Changing an antibody Fv against ribosomal protein L15

The target is 50S ribosomal protein L15 from Alphaproteobacteria: MPIHRRLPKRGFVNIFRKTYVEVNIGNVQKSIDDGRIDATKPIDTASLQSAGLVGKPKDGVRLLANGDVSAKIEIHVAGASKSAISAVEKAGGSVVLPASAASE

The starting Fv, numbered sequentially along each chain: VH: QVQLPESGPRLVKPSETLSLTCSVSGEKISNSNYAWTWIRQHPGKGLEWIGNILYNGITNYSPSLKTRLTISIDTSKNQFYLRLNSATAADTAVYYCARQRGYIFYNIVEHSHIDVWGQGTTVTVSS VL: DIVMTQSPLSLPVTPGEPASISCRSSQSLQDIDGDNYLDWYLQKPGQSPQLLIYLPPINFSGVPDRFSGSGSGTYFTLKISRVEAEDVGVYYCMQTLQLPYTFGQGTKVEIK

The two are predicted to dock like this:
């Protein structure tokens, strides 16, 4: 067996590439206004799926800044844009990311 | 109200070490949302970002100063420090400490805007 | 290093009239999410810099609506819809996309 055997590149990108579902803050706010999301509880992928914002969440949800948010929310996502984090914080809320929970 | 007064000697001789202290009040320096930052302004010129430090000791330095620069933090005193070795006349400036928004994402630290600035302290490097 | 170039460097203004300052970066400041890592600061005479705008078009808390930021990628504009006497000072843009973070040269705004 050759010592320099390599895996085929075909299909490698698809198997290992992360795929996020994008959700805009405006749609989260609309879902709160419509009563589809309870803003008094932490919002997670399950909340977003129940609200119809997320189908199959694959590698997780990424929060983006399109639209406005006025509700004070705690939202747990796999990623977020800086504009989205800023918008949630301006409303008094917080965005919880996987690594940000590491306050020892 | 968060305040960031700078302190330290105003006159430093060439080849000596420039040392400054930033005393943070109105907030804990251990807040993981922020990086504690040094910025300087040369006479009649613009602003230069020097470096920053997080509460856990992670530092970022301007490459042009990295070999002479140490930024350190003492969370028990709510202070962070600037030490710049081998000072030259080119280090004459107003030095600001500042609070910079930081984000930790999958062990990557990213930075954004500076929302609080100290009042600045002038340091002159002269014989 | 990302070079930040401001124009104009000196801007005489008349109170009540609009003003505009541009900032150009040597590389795009936009990330994959569409955020532009650019700040605007004002340094009033004898004072420390203060934040006006970050991640354009976001105004920092307490900054009046007469200040607005726009632009994307490599070209950004700060506009003051009606200049007030208290708006005099030096305006700086700053990028925070890549270390080392860098400022523009500054634009001095002063009353004619």

All structures and binding outcomes here are computed predictions, not measurements.

Round 1. Does light-chain D33I/D35R/L55E/I58E give better predicted affinity than the starting design, which is the first template?

Result: No, far poorer. In the template, light-chain D33 forms a salt bridge with target R62, and D35 hydrogen-bonds to the backbone of target K82 and S83. Light-chain L55 and I58 rest against those same two residues. The variant cannot be placed reliably on the target, and no single change can be blamed.

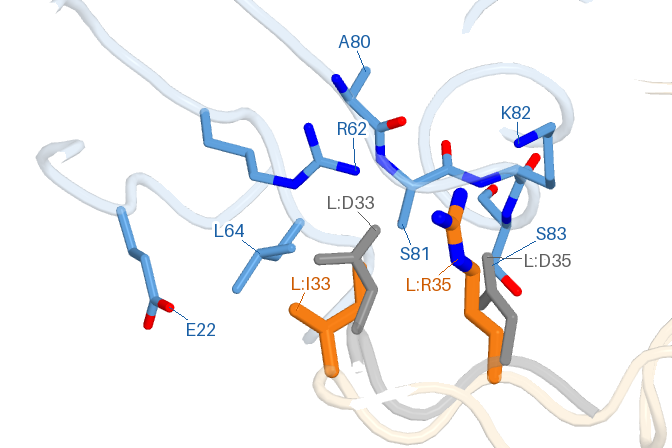
Light-chain D33I/D35R laid onto the template's pose near target R62, K82 and S83, with old side chains gray, new ones orange and target residues blue. In every panel, a dashed line is a polar contact in that particular model; only those that persist from model to model count as bonds in the text.

Round 2. Would the light-chain D35P variant be expected to bind more weakly than the template, or more strongly?

Result: Much more weakly, most likely. The aspartate hydrogen-bonds to target S83 and to the backbone of K82 and S83. Proline's side chain cannot accept hydrogen bonds, which may be why no convincing complex emerges.

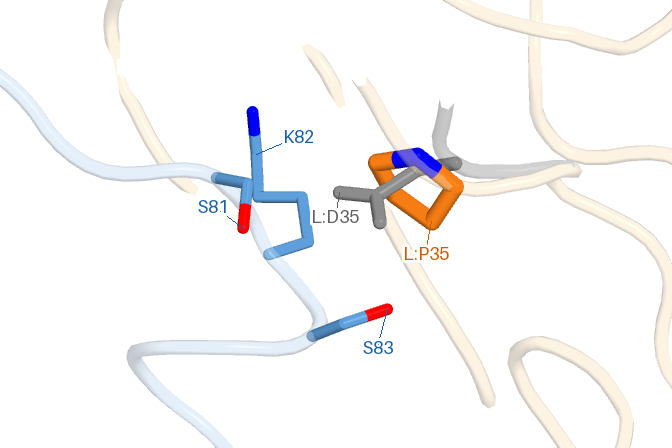
Light-chain D35P laid onto the template's pose beside target S81, K82 and S83.

Round 3. Hypothetically, would heavy-chain I104N with light-chain Y37D make binding worse or better?

Result: Better, by prediction, and this becomes the template. Light-chain Y37 hydrogen-bonds to target K82 and lies against it, whereas D37 forms a salt bridge with it. Heavy-chain position 104 stays peripheral, grazing target L97 instead of A99 and S100. The pose shifts: light-chain D31 also pairs with target K82, heavy-chain E110 pairs with target R10, and light-chain D35 stops packing against K82. More negative charge around the lysine plausibly helps, though neither change is tested alone.

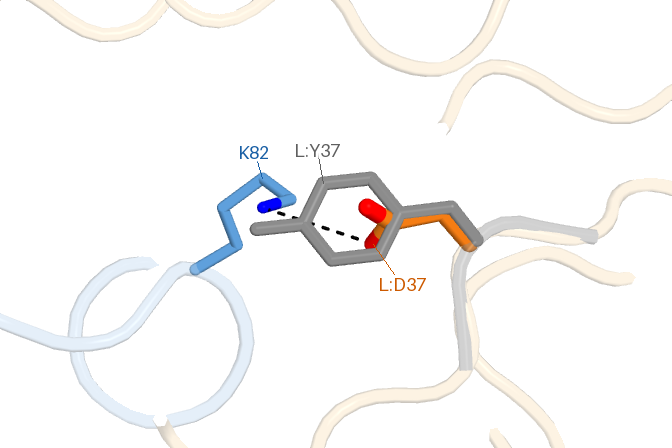
Light-chain Y37D beside target K82, with the old binder laid onto the new pose.

Round 4. What happens to predicted binding in the heavy-chain G102A variant?

Result: It goes up, and the change joins the template. Neither residue keeps a steady hold on the target, and a shift in pose separates heavy-chain E110 from target R10, so the contacts do not explain the gain. Alanine is less flexible than glycine and may steady CDR-H3.

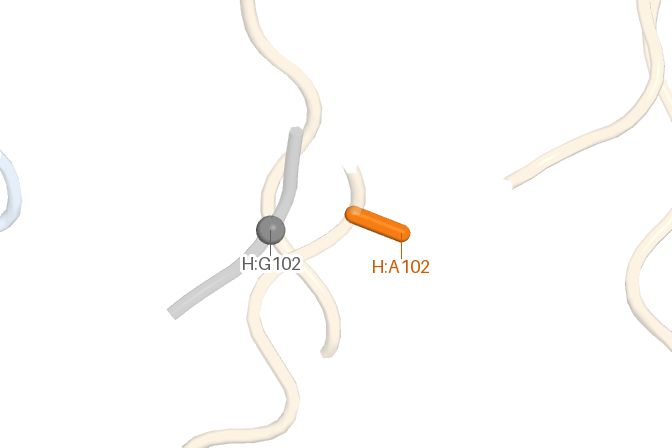
Heavy-chain G102A, with no target residue close enough to draw.

Round 5. In your opinion, does heavy-chain R101G/I108L with light-chain D31N/Y54H push predicted affinity up or down?

Result: Far down. The template has salt bridges from heavy-chain R101 to target E89 and from light-chain D31 to target K82. Light-chain Y54 hydrogen-bonds to and packs against target S86, while heavy-chain I108 only brushes target R5. The variant has no dependable pose. Removing the charges and the tyrosine could each contribute.

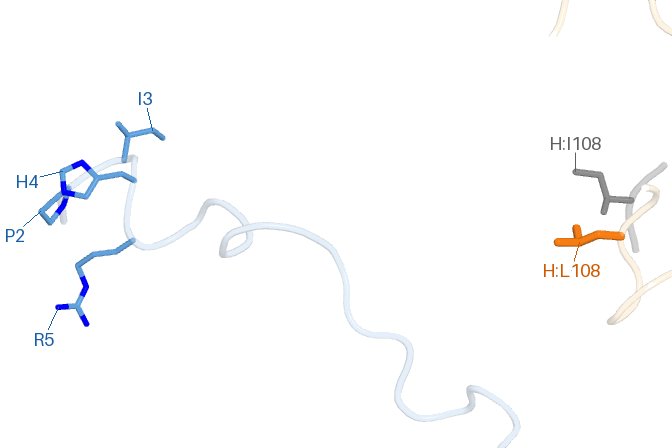
Heavy-chain I108L near target P2, I3, H4 and R5.

Round 6. In which direction does light-chain D35Y push modelled binding?

Result: Sharply downward, leaving no trustworthy pose. A small, negative aspartate suits the backbone at target K82 and S83, where a helix begins. With both proline and tyrosine faring badly, the carboxylate's hydrogen bonds appear hard to replace.

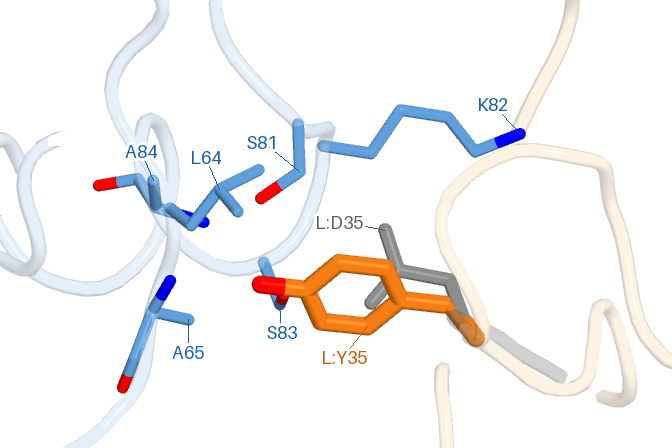
Light-chain D35Y laid onto the template's pose near target S81, K82, S83 and A84.

Round 7. Does heavy-chain Y55S/I58R/I108S/S112G give better predicted affinity than the template has?

Result: Yes, better, and all four changes are carried forward. Heavy-chain positions 55 and 112 have no lasting target contact before or after, R58 just reaches target A102, and S108 gives up a faint contact with target R5. Elsewhere, heavy-chain Y106 gains a backbone-to-backbone hydrogen bond with target A101. Heavy-chain E110 and light-chain D37 settle against target K82, while light-chain D31 loses its salt bridge. The benefit seems indirect and cannot be assigned to one change.

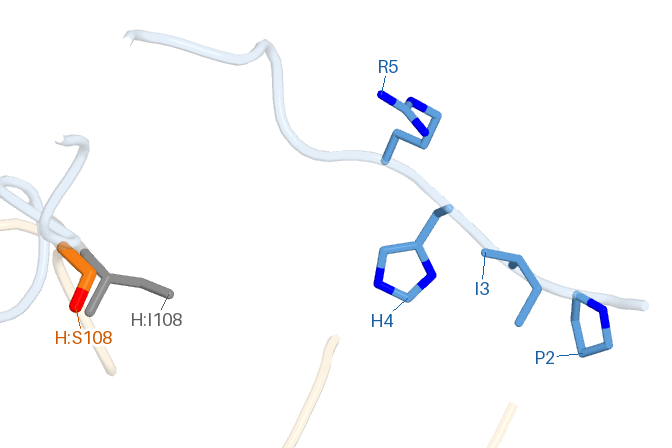
Heavy-chain I108S near target P2, I3, H4 and R5.

Round 8. Would heavy-chain R101S/Y103L with light-chain D31H/L55M be expected to bind more weakly or more strongly?

Result: Far more weakly, most likely. In the template, heavy-chain R101 pairs with target E89, and heavy-chain Y103 lies against target K82 and I85. Light-chain L55 covers target K82 and S83, while light-chain D31 is marginal. Lost charge pairing and altered packing are plausible causes, but the variant yields no reliable pose to inspect.

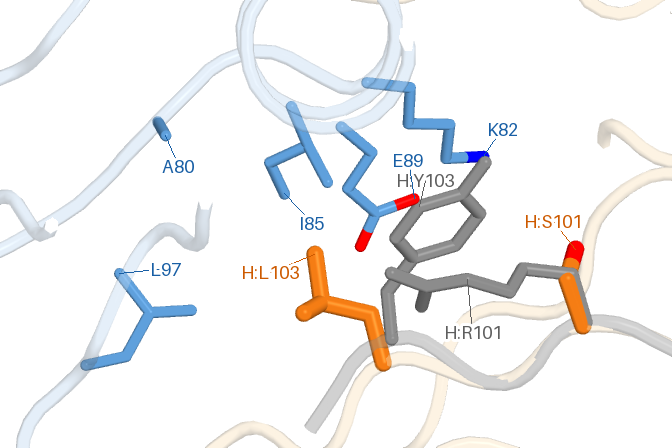
Heavy-chain R101S/Y103L laid onto the template's pose near target K82, I85 and E89.

Round 9. Hypothetically, would light-chain Y54N make binding worse or better?

Result: Much worse, the prediction says. At this framework position, asparagine keeps the hydrogen bond to target S86 but loses the tyrosine's packing against it. New contacts from heavy-chain Y106 to target K18 and from the heavy-chain H111 backbone to target K82 do not compensate. The ring's bulk apparently supplies something that a hydrogen bond alone cannot.

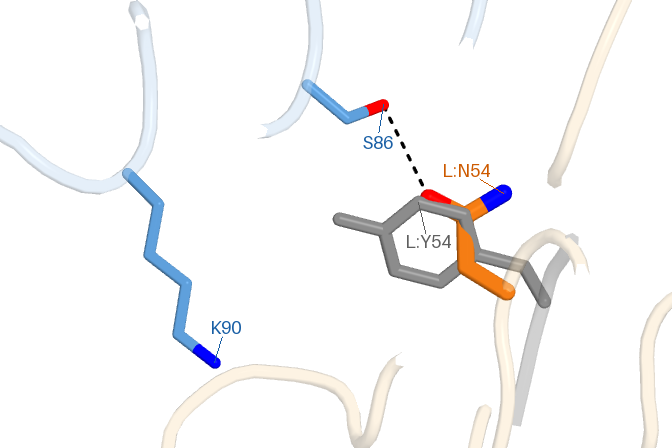
Light-chain Y54N beside target S86 and K90.

Round 10. What happens to predicted binding in the light-chain D31Q variant?

Result: It stays about level, and the template is kept. Aspartate and glutamine both only skim target K82. The heavy-chain Y106 and H111 contacts of round 9 appear again, and light-chain D37 loses its packing against target K82. With its salt bridge gone since round 7, light-chain D31 probably has little to lose.

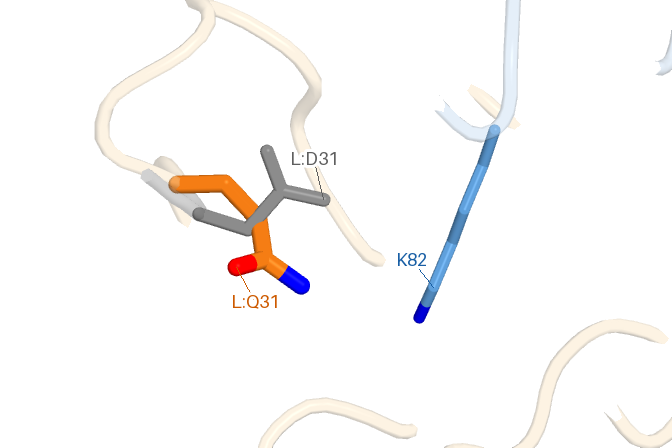
Light-chain D31Q beside target K82.

Round 11. Would you say heavy-chain R101Y/Y106S/E110I with light-chain D33N pushes predicted affinity up or down?

Result: Down, by a wide margin. The changes remove the charges that pair heavy-chain R101 with target E89, heavy-chain E110 with target K82, and light-chain D33 with target R62. They also replace heavy-chain Y106, which rests on target A101. No credible pose remains, plausibly because so much charge complementarity goes at once.

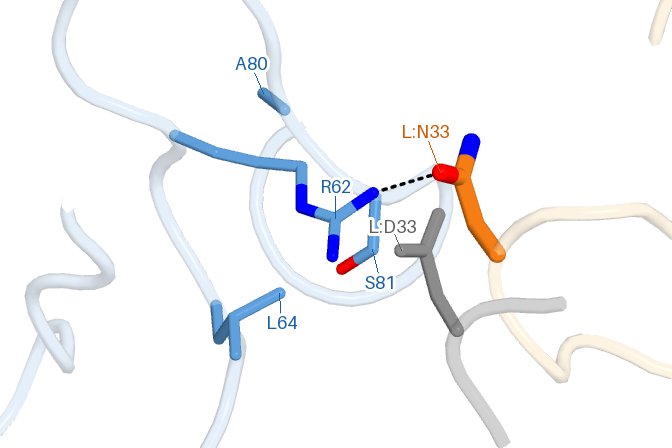
Light-chain D33N near target R62, L64, A80 and S81.

Round 12. In which direction does heavy-chain R101N with light-chain D33T/D37Q/T96E push modelled binding?

Result: Downward. Heavy-chain N101 lets go of target E89. Light-chain T33 still sits against target L64 and S81 but lacks the salt bridge to R62, and light-chain Q37 holds target K82 by a hydrogen bond in place of a salt bridge. Light-chain E96 turns a glancing contact with that lysine into a salt bridge, while heavy-chain F105 and E110 stop packing against it. The new charge pair seems too little to offset the losses.

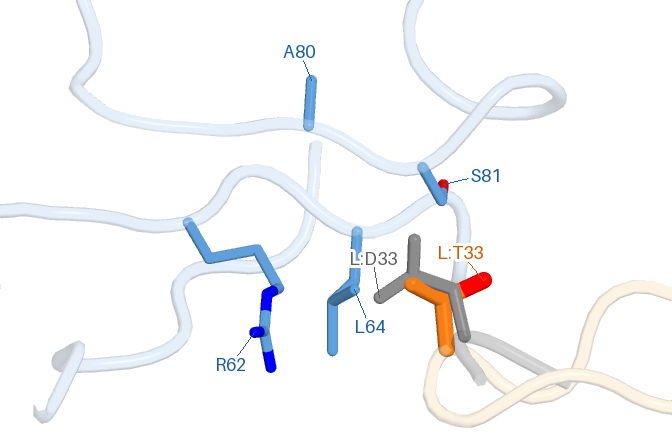
Light-chain D33T near target R62, L64, A80 and S81.

Round 13. Does light-chain L55F give better predicted affinity than the template has?

Result: No, far poorer. Phenylalanine keeps leucine's contacts with target K82 and S83 and extends to S86. Light-chain Y54 loses its hydrogen bond to that serine as heavy-chain Y103 gains one. At target K82, light-chain D31 regains its salt bridge and D37 loses its packing. The larger ring may crowd its neighbor Y54, outweighing the added contacts.

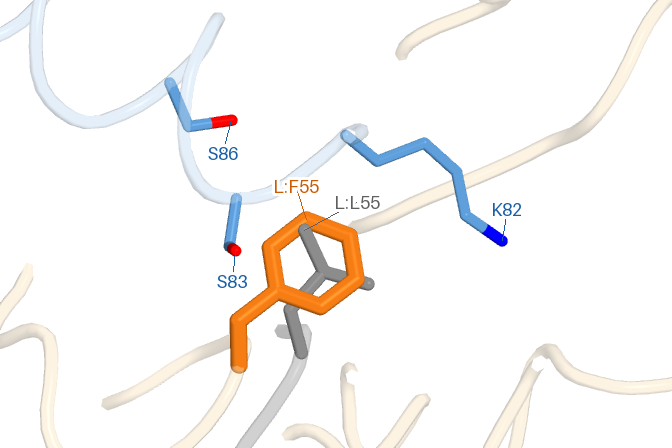
Light-chain L55F beside target K82, S83 and S86.

Round 14. Would heavy-chain R101N/Y103E with light-chain D35Y/S61D be expected to bind more weakly or more strongly?

Result: More weakly, most likely. The Fv adopts a different pose. Heavy-chain position 101 leaves target E89 to graze G52 and L53, and position 103 trades target K82 and I85 for V21, G55 and K56. Light-chain position 35 moves from target K82 and S83 to K56, P57 and K58, and position 61 from the edge of target K90 to R36 and S50. The original site probably loses too many anchors to hold the Fv.

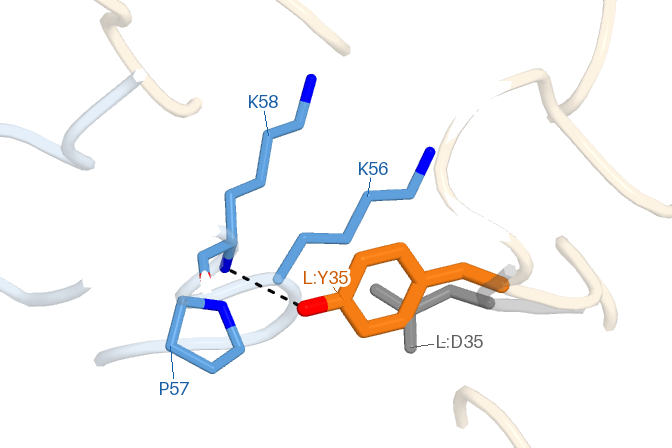
Light-chain D35Y near target K56, P57 and K58, with the old binder laid onto the new pose.

Round 15. Hypothetically, would heavy-chain S32T/Y106P make binding worse or better?

Result: Neither; predicted binding is about equal, and the template stands. Heavy-chain position 32 makes no steady target contact either way. Heavy-chain P106 leans on target P98 instead of A101 yet keeps the backbone hydrogen bond with A101, which may explain why the ring swap is tolerated. Light-chain D37 loses its packing against target K82.

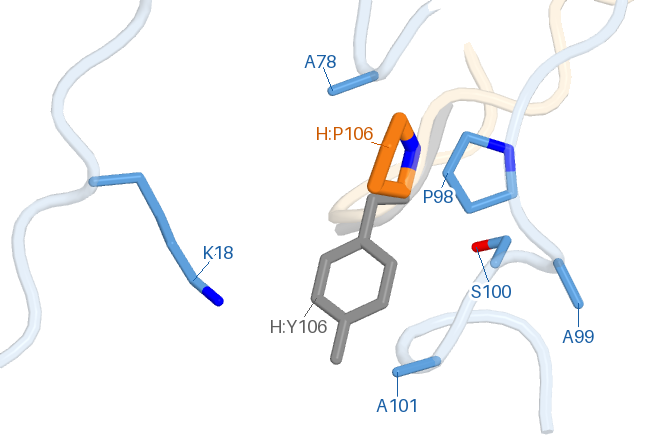
Heavy-chain Y106P near target K18, P98 and A101.

The best design is the round 7 template, predicted to bind far better than the start. It carries heavy-chain Y55S/I58R/G102A/I104N/I108S/S112G and light-chain Y37D: VH: QVQLPESGPRLVKPSETLSLTCSVSGEKISNSNYAWTWIRQHPGKGLEWIGNILSNGRTNYSPSLKTRLTISIDTSKNQFYLRLNSATAADTAVYYCARQRAYNFYNSVEHGHIDVWGQGTTVTVSS VL: DIVMTQSPLSLPVTPGEPASISCRSSQSLQDIDGDNDLDWYLQKPGQSPQLLIYLPPINFSGVPDRFSGSGSGTYFTLKISRVEAEDVGVYYCMQTLQLPYTFGQGTKVEIK

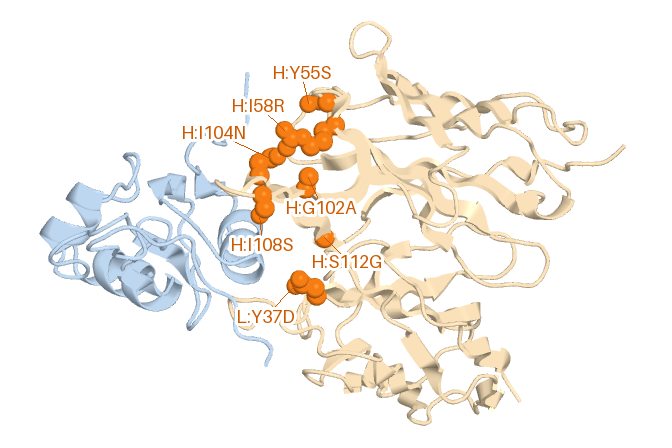
The whole final complex, with the target pale blue, the binder pale orange and side chains that differ from the start as orange spheres.

The predictions favor a binder that surrounds target K82 with acidic side chains, at light-chain D37 and heavy-chain E110, and with packing from heavy-chain Y103 and F105 and light-chain L55. They favor aspartate at light-chain 35 for the start of the target helix, tyrosine at light-chain 54 for target S86, and flanking salt bridges from light-chain D33 to target R62 and heavy-chain R101 to target E89, although those last two positions are changed only in groups.

Light-chain 31 and heavy-chain 106 appear to allow some variation, and gains can come from outside the direct contacts, as with heavy-chain A102. The predictions disfavor proline or tyrosine at light-chain 35, shrinking light-chain Y54 to asparagine, enlarging light-chain L55 to phenylalanine, and removing several salt bridges together.